# A helical minibinder against the MIS12 homolog of Marchantia polymorpha

Target, the MIS12 homolog protein (possibly a single domain of it): MEGRQEPELSLRCQTFNRHFSQAMHALLTSCTRKEVVGYFSHFEPQTQEYLYKVYALVGAQIRENVIAEFDSICKEHQVYEVLDHVSDRALISADGAGDHIHPEKVVKEVAVRRKLQEMEEVKRRLGLAQKENDSLEAQLKVLHLEIDNSQDQGSDNALYKKIQKANIELFKLLD

Starting binder, 63 residues: MKTKKEKYKEKFLSLLLRAIKDNDPRLAVLVVMAYAALEYGDDEDVVEYFVEMIDEEIERRRR

Backbone model:
């Protein structure tokens, strides 16, 4: 697991992975109690604490799956390639190989080249996204029929109802 | 009174709580990526890139 984060990645991608880990820690494990409680500000304080404990328990359980999905999503959407488009260190290293290069010209050239590469990558990903969107639209027509059979739109309603029910039961217990 | 960044962070927290409740690690990862780019990054184009991926994922689930 740990070897995946560092030896094969550019500095920008390593920084992003560190930022992702920081955000995951902040949002799932350490600093969101006040925000979670604020999100449930309409409930009594004891109910807020119960909901926070449920959030923390579920968050800890989902964390392992989040790490696995992070790797999958980075590969699927070529996240590191997009981030590397912004950082063009290989070109800076090649320029430093002995050519006569003025520093201010290098900085400007790197910035322009990075932006052009970003634009070309966005264009390429837009084209792929358009093609993938067409394919997904075809798949969605099939899933639309399955969803009609499965009544899957109740998933969010079921969660909401579970939260409402848990809150009602908690009030009874705390009364 | 809330800044644009603070509104996005509240939206991302709300989406994250839903992803956790639904046991949806794919959506959770996308939201954390967007949050990381927003809070710790310095490039709005990267934030928008992840927000678009979140919007696509939500659309995929609704259909």
């Amino acid at each position: 697991m740990e070897g995946r984060q560092e030896p094969e990645l550019s500095l920008r991608c390593q920084t992003f992975n560190r930022h992702f880990s920081q955000a995951m820690h902040a949002l799932l494990t350490s600093c969101t109690r006040k925000e979670v409680v604020g999100y449930f500000s309409h409930f009594e304080p004891q109910t807020q604490e119960y909901l926070y404990k449920v959030y923390a328990l579920v968050g800890a359980q989902i964390r392992e799956n989040v790490i696995a999905e992070f790797d999958s999503i980075c590969k699927e959407h070529q996240v590191y390639e997009v981030l590397d488009h912004v950082s063009d260190r290989a070109l800076i290293s090649a320029d430093g190989a002995g050519d006569h290069i003025h520093p201010e010209k290098v900085v400007k050239e790197v910035a322009v080249r990075r932006k052009l590469q970003e634009m070309e990558e966005v264009k390429r990903r837009l084209g792929l996204a358009q093609k993938e969107n067409d394919s997904l639209e075809a798949q969605l027509k099939v899933l639309h029929l399955e969803i009609d059979n499965s009544q899957d739109q109740g998933s969010d309603n079921a969660l909401y109802k579970k939260i409402q029910k848990a809150n009602i039961e908690l009030f009874k217990l705390l009364d | 009174m809330k800044t644009k960044k603070e509104k996005y962070k509240e939206k991302f927290l709300s989406l994250l709580l839903r992803a956790i409740k639904d046991n949806d690690p794919r959506l959770a990862v996308l939201v954390v990526m967007a949050y990381a780019a927003l809070e710790y990054g310095d490039d709005e184009d990267v934030v928008e890139y992840f927000v678009e991926m979140i919007d696509e994922e939500i659309e995929r689930r609704r259909r």

The site was a mostly helical surface of the target, where F16, F20, A23, M24, L27, L28, V66, F70 and I73 formed a nonpolar face edged by H19, Q22, E69 and E76. The binder laid its helix 2 along this face, with helix 1 beside target L27 and L28 and helix 3 over target H77, V79, V82 and L83.

Nothing was assayed: every structure and every effect on binding is a model's prediction. Each design below made two replacements in the running best. Replaced residues belong to the binder, and the residues they touch belong to the target.

## Helices 2 and 3 and the loop between them

The first design changed Y to K at position 35 and M to R at position 53. Y35 had rested on A23 and L27, and M53 on H77. In the prediction, the pair seemed to hurt binding badly. The model could no longer place the binder reliably. Putting positive charges where uncharged side chains had covered the target was a plausible cause, though either replacement could have been responsible.

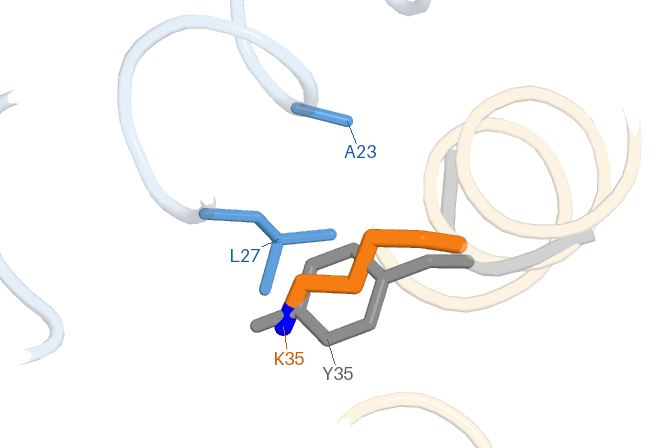
Y to K at position 35 near target A23 and L27, overlaid on the earlier pose, with the old side chain gray, the new one orange and target residues blue. These views use one predicted model apiece and draw its polar contacts as dashes; the text follows the consensus of the predictions, so the two can differ.

The next design changed R to H at position 26 and V to Y at position 46. R26 had lain against I73 and formed salt bridges with E69 and E76, while V46 had touched L83. The model suggested a looser binder than the running best. H26 kept I73 and hydrogen bonded to E69, and Y46 reached L83, V86 and R12, hydrogen bonding to the last. Histidine is short and mostly neutral, so the lost salt bridges may have outweighed these additions.

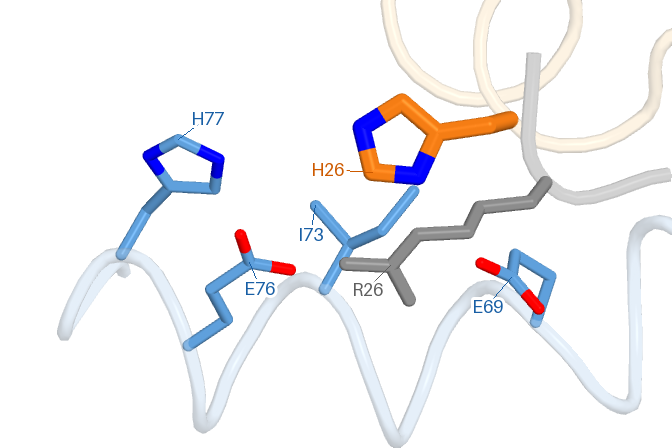
R to H at position 26, with target E69, I73, E76 and H77.

Then came D to Y at position 42, in the loop, and Y to W at position 49. D42 had no lasting contact, while Y49 had touched V82 and hydrogen bonded to the backbone of H77. According to the prediction, this design held the target better, and it became the running best. Y42 covered F16 and H19 and hydrogen bonded to H19, W49 spread over V79, V82 and V107, and binder Y40 gained a hydrogen bond to target Q22. Both larger rings probably buried more nonpolar surface, but their shares could not be separated.

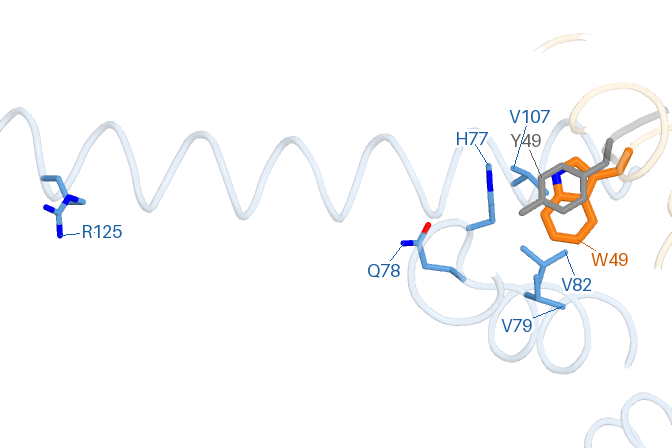
Y to W at position 49, with target H77, V79, V82 and V107.

The following design changed A to N at position 36, which had touched H19, and W to N at position 49, which had covered the three valines. The result was a large loss of predicted affinity. No dependable bound arrangement emerged. A small polar amide is a poor substitute for an indole on valines, and N36 may also have crowded a spot where alanine had fitted.

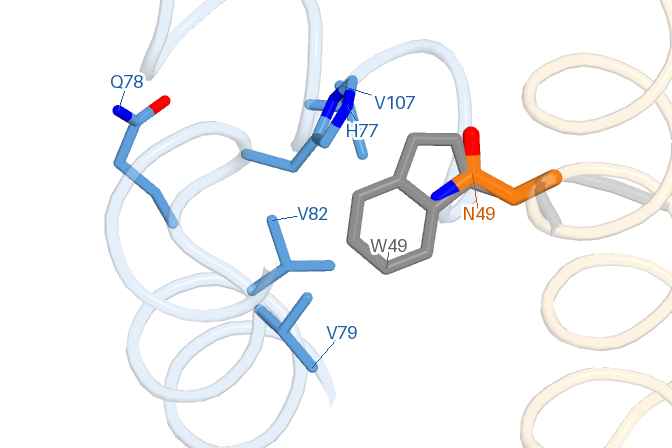
W to N at position 49, overlaid on the earlier pose, with target V79, V82 and V107.

Next examined were M to Y at position 33 and Y to F at position 42. M33 had nestled among F16, F20, F70 and I73, and Y42 had lain on F16 and H19. Modelled binding was sharply diminished. The binder's position became too uncertain to read contacts from. A rigid tyrosine may not have fitted where flexible methionine had, and F42 lacked the hydroxyl available for bonding to H19.

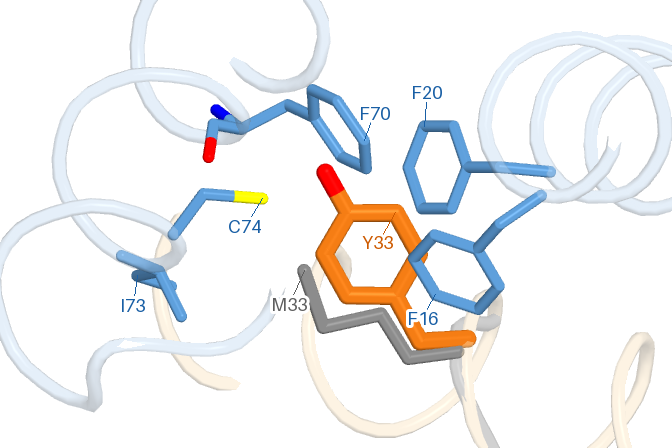
M to Y at position 33, overlaid on the earlier pose, among target F16, F20, F70 and I73.

## Along helix 2 and the outer side of helix 3

Another design changed P to Y at position 25 and V to I at position 32. P25 had touched only N65 at this stage, and V32 had sat on F20, A23 and M24. With these in place, the binder was predicted to outbind the running best, and it took over that role. Y25 lay across I62, N65 and V66 and hydrogen bonded to N65, while I32 added V66 to the old contacts. The binder shifted, giving up its L17 contact with target Y55 and its R26 salt bridge with target E69. Fuller coverage around V66 presumably more than paid for those losses.

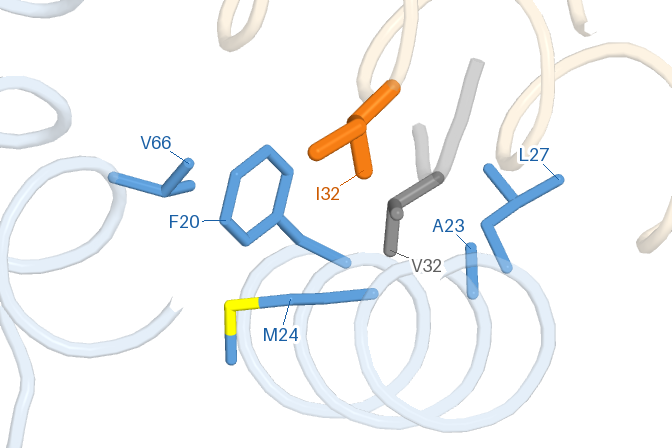
V to I at position 32, with target F20, A23, M24 and V66.

D to E at position 45 came next, with E to K at position 56. D45 had been near the similarly charged E104, and E56 had no regular partner. The pair seemed not to matter for predicted binding, so neither was kept. The binder moved somewhat and E45 leaned on I101, but K56 remained unengaged. Both positions were probably too peripheral to count for much.

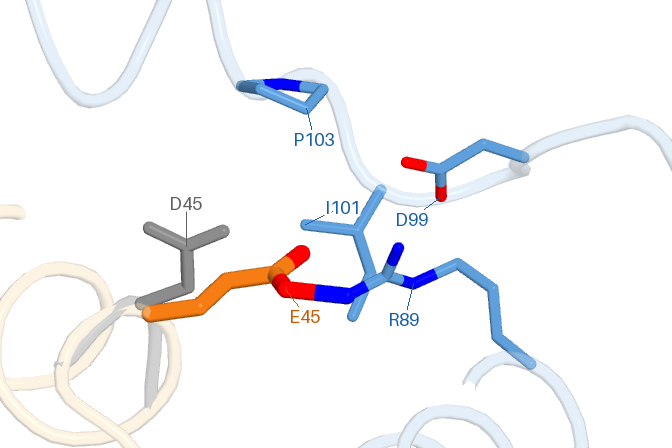
D to E at position 45, with the old binder overlaid on the new pose, near target R89, D99, I101 and P103.

The next design changed V to A at position 29 and V to I at position 46. V29 had touched F20, V66, E69, F70 and I73, whereas V46 by now had no consistent contact. The model indicated a tighter binder, and this became the running best. A29 touched only E69 and F70, and I46 just grazed V82, L83 and V86. Elsewhere, binder I20 and I32 both reached target L28, and binder D45 hydrogen bonded to the backbone of target I101, although the Y25 hydrogen bond and the A36 packing on H19 faded. The replaced residues' own contacts hardly explained the gain. Perhaps a smaller residue at 29 let the helix settle more comfortably.

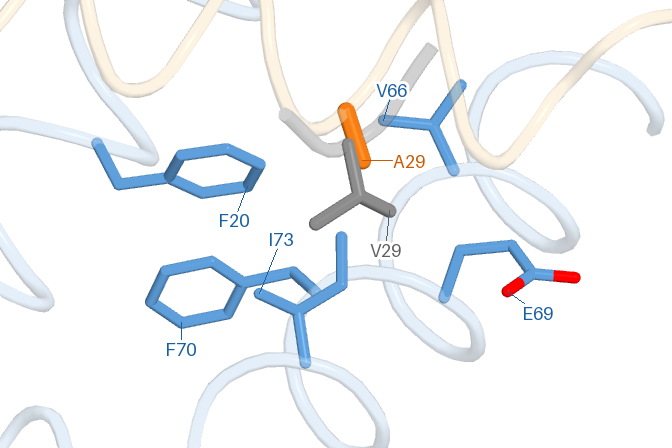
V to A at position 29, with target F20, V66, E69, F70 and I73.

Then A to K at position 36 was paired with I to L at position 46. A36 had only brushed H19, F20 and A23, and I46 had done the same with V82, L83 and V86. The prediction had this design holding the target less well. K36 lay on H19 and A23, L46 stayed marginal, and binder W49 picked up target H77. However, binder I20 and I32 both lost target L28, and I32 lost A23 too. The long lysine may have propped the helix away from the surface.

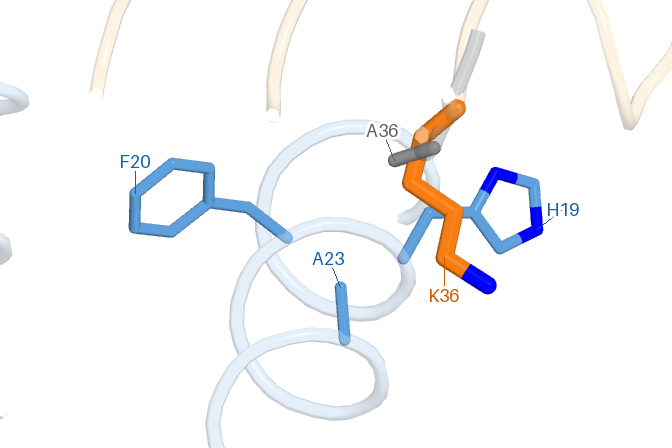
A to K at position 36, with target H19, F20 and A23.

## The rim of the nonpolar face and its center

A further design changed D to E at position 22, which had no stable contact, and A to M at position 28, which had skimmed V66. Predicted affinity came out about level with the running best, which stayed. E22 remained free. M28 packed against V66, but binder Y25 lost that same residue and binder I20 lost target I62, so the methionine apparently traded one contact for others.

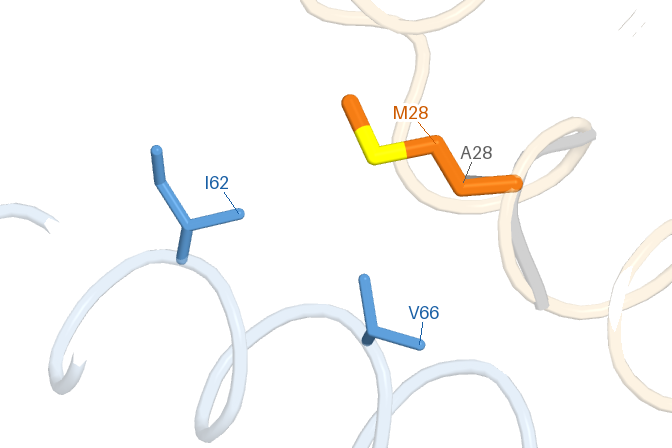
A to M at position 28, with target I62 and V66.

Next under examination were L to H at position 30, which had touched I73, and M to S at position 33, which had occupied the cluster of F16, F20, F70 and I73. Computed binding was essentially unaffected, and the pair was dropped. H30 still touched I73, while S33 scarcely reached the three phenylalanines. New contacts from binder R26, A36 and I46 to target S72, H19 and V86, respectively, may have compensated. Set beside the tyrosine design, this hinted that position 33 tolerated shrinking more readily than added bulk.

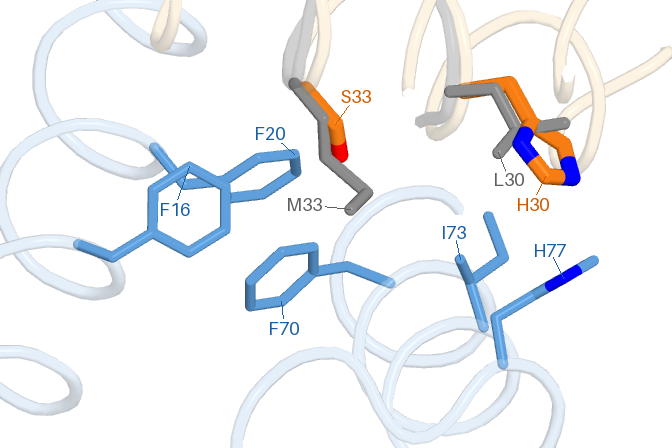
M to S at position 33 and L to H at position 30, with the old binder overlaid on the new pose, near target F16, F20, F70 and I73.

L to R at position 13 followed, with L to V at position 30. The leucines had touched L27 and I73, respectively. So altered, the binder appeared in the model to match the running best, and did not displace it. Both contacts survived, though binder I32 lost target L28. Arginine's aliphatic stem can stand in for leucine at an exposed edge, which may explain the tolerance at 13.

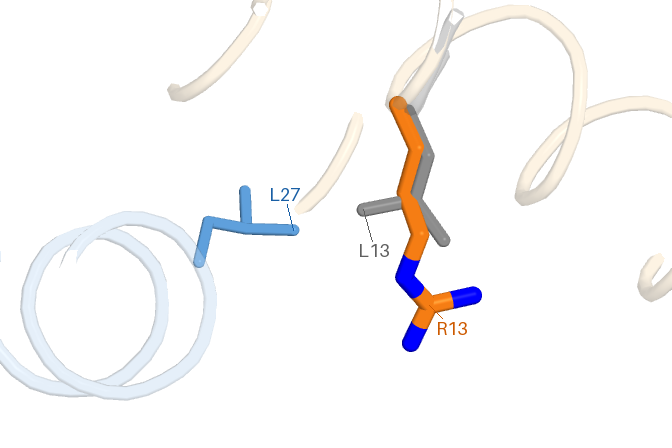
L to R at position 13, beside target L27.

## Helix 3 and the end of helix 2

D to E at position 45 returned, now with E to D at position 52. D45 had been packed against I101 and hydrogen bonded to its backbone, and E52 had sat near the like charge of E104. The replacements seemed to make no difference to modelled binding and were not kept. E45 only grazed V86, D52 had no steady partner, and binder W49 lost target P103. Relief of charge repulsion may have offset the lost contacts, or none of them mattered much.

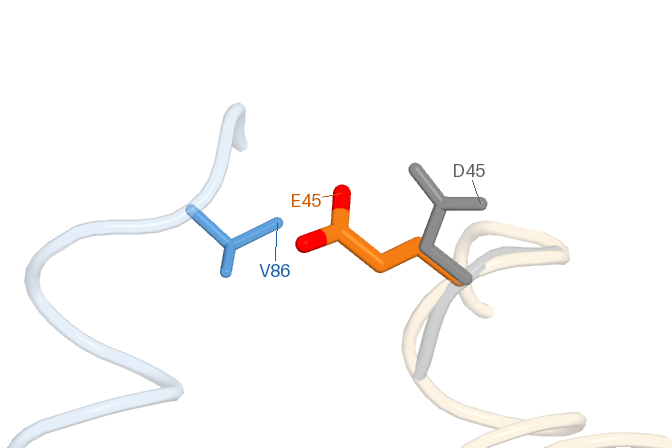
D to E at position 45, with the old binder overlaid on the new pose, near target V86.

Another design changed A to I at position 36 and W to F at position 49. A36 had been in light contact with H19, F20 and A23, and W49 had covered V79, V82 and P103. This likely made a looser binder, going by the model. I36 pressed on F16, H19 and F20, F49 kept the two valines, and the binder shifted. Binder I46 gained target V86, but binder I20 and I32 again lost target L28, and I32 lost A23. The same losses had accompanied K36, pointing to bulk at 36 as a likely culprit, although the smaller ring at 49 could have contributed.

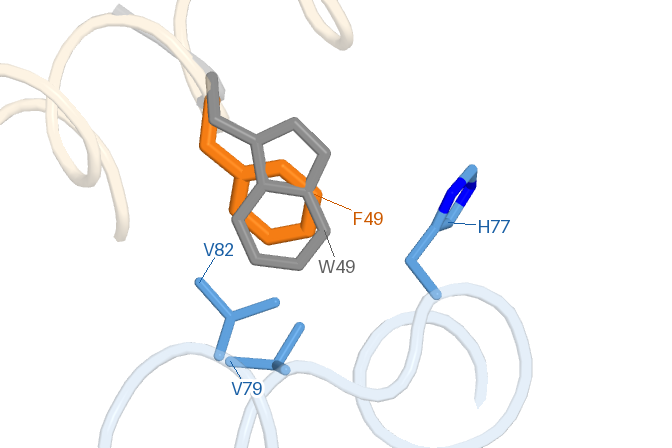
W to F at position 49, with the old binder overlaid on the new pose, near target H77, V79 and V82.

E to D at position 44, which had no persistent contact, was then combined with D to E at position 45, which had held I101. By the prediction, the design was no better or worse at holding the target, and the running best stayed. Neither new residue found a steady partner. Binder W49 lost target P103, and binder E52 moved away from target E104. The hydrogen bond to I101 looked dispensable.

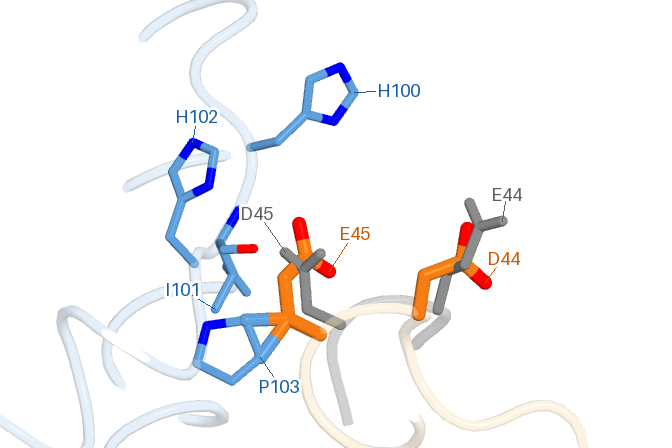
E to D at position 44 and D to E at position 45, near target H100, I101, H102 and P103.

The next design changed Y to N at position 40 and W to Y at position 49. Y40 had covered H19 and Q22 and hydrogen bonded to Q22, and W49 had lain on V79, V82 and P103. The outcome was rough parity in predicted affinity, so neither was retained. N40 kept only H19, while Y49 touched V82 and V107 and restored the hydrogen bond to the H77 backbone. Binder M33 and A36 gained target V79 and H19, while binder A29 and D45 lost target F70 and I101. Tyrosine's hydrogen bond, which phenylalanine cannot make, may have made up for its smaller ring.

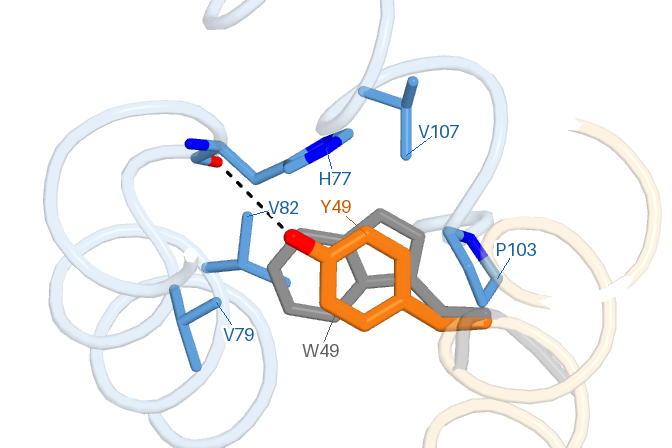
W to Y at position 49, with the old binder overlaid on the new pose, near target H77, V79, V82 and V107.

Also examined were D to T at position 45, which had held I101, and W to Y at position 49, which had covered V79, V82 and P103. Predicted binding was again about unchanged, leaving the running best in place. T45 merely brushed V86, and Y49 touched V82 and bonded to the H77 backbone. As the binder shifted, its M33 gained target V79 and its D43 and I46 reached target V86, while its A29 lost target F70. Tyrosine's second even showing suggested that the earlier gain owed much to Y42, though no design isolated it.

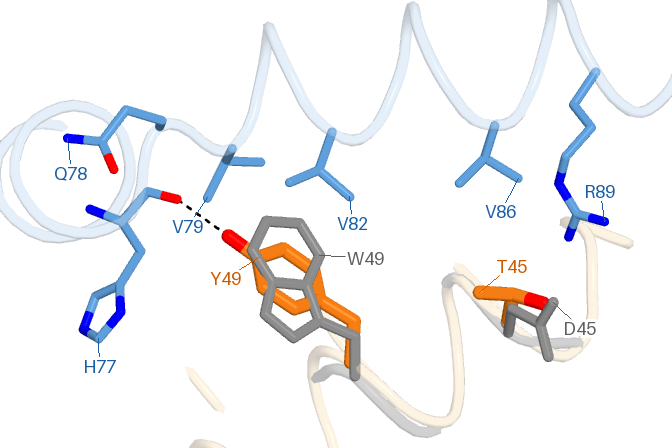
W to Y at position 49 and D to T at position 45, with the old binder overlaid on the new pose, near target H77, V79, V82 and V86.

## What this target wants

The best design overall carried Y25, A29, I32, Y42, I46 and W49. It was predicted to bind far better than the start, with a confidently modelled interface.

Its sequence: MKTKKEKYKEKFLSLLLRAIKDNDYRLAALVIMAYAALEYGYDEDIVEWFVEMIDEEIERRRR

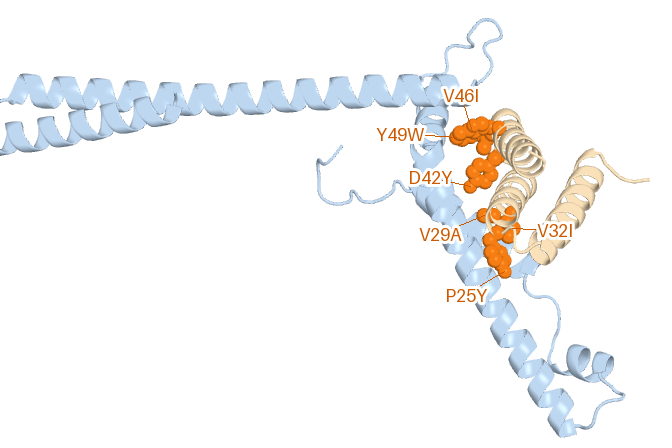
The whole final complex, with the target pale blue, the binder pale orange and the side chains that differ from the start as orange spheres.

The predictions favored a helix seated closely on the target's nonpolar face. Binder I32 covered target F20, A23, M24 and L28, binder M33 met target F16, F20, F70 and I73, and alanines at 29 and 36 left room for the helix to settle. Binder L16 and I20 added aliphatic cover around target L28.

Around that core, they favored aromatic side chains: binder Y25 on target I62, N65 and V66, binder Y42 on target F16 and H19, and W or Y at binder position 49 over target V82, with binder F50 nearby on target F16 and V79. Binder R26 suited the acidic edge at target E76. Binder positions 13, 22, 28, 30, 40, 44, 45, 52 and 56 tolerated the replacements tried.

Because replacements came in pairs, the warnings are inferences. The predictions argued against anything larger than alanine at 36, tyrosine at 33, a small polar residue at 49, positive charges at 35 and 53 together, and giving up R26 or the hydroxyl of Y42.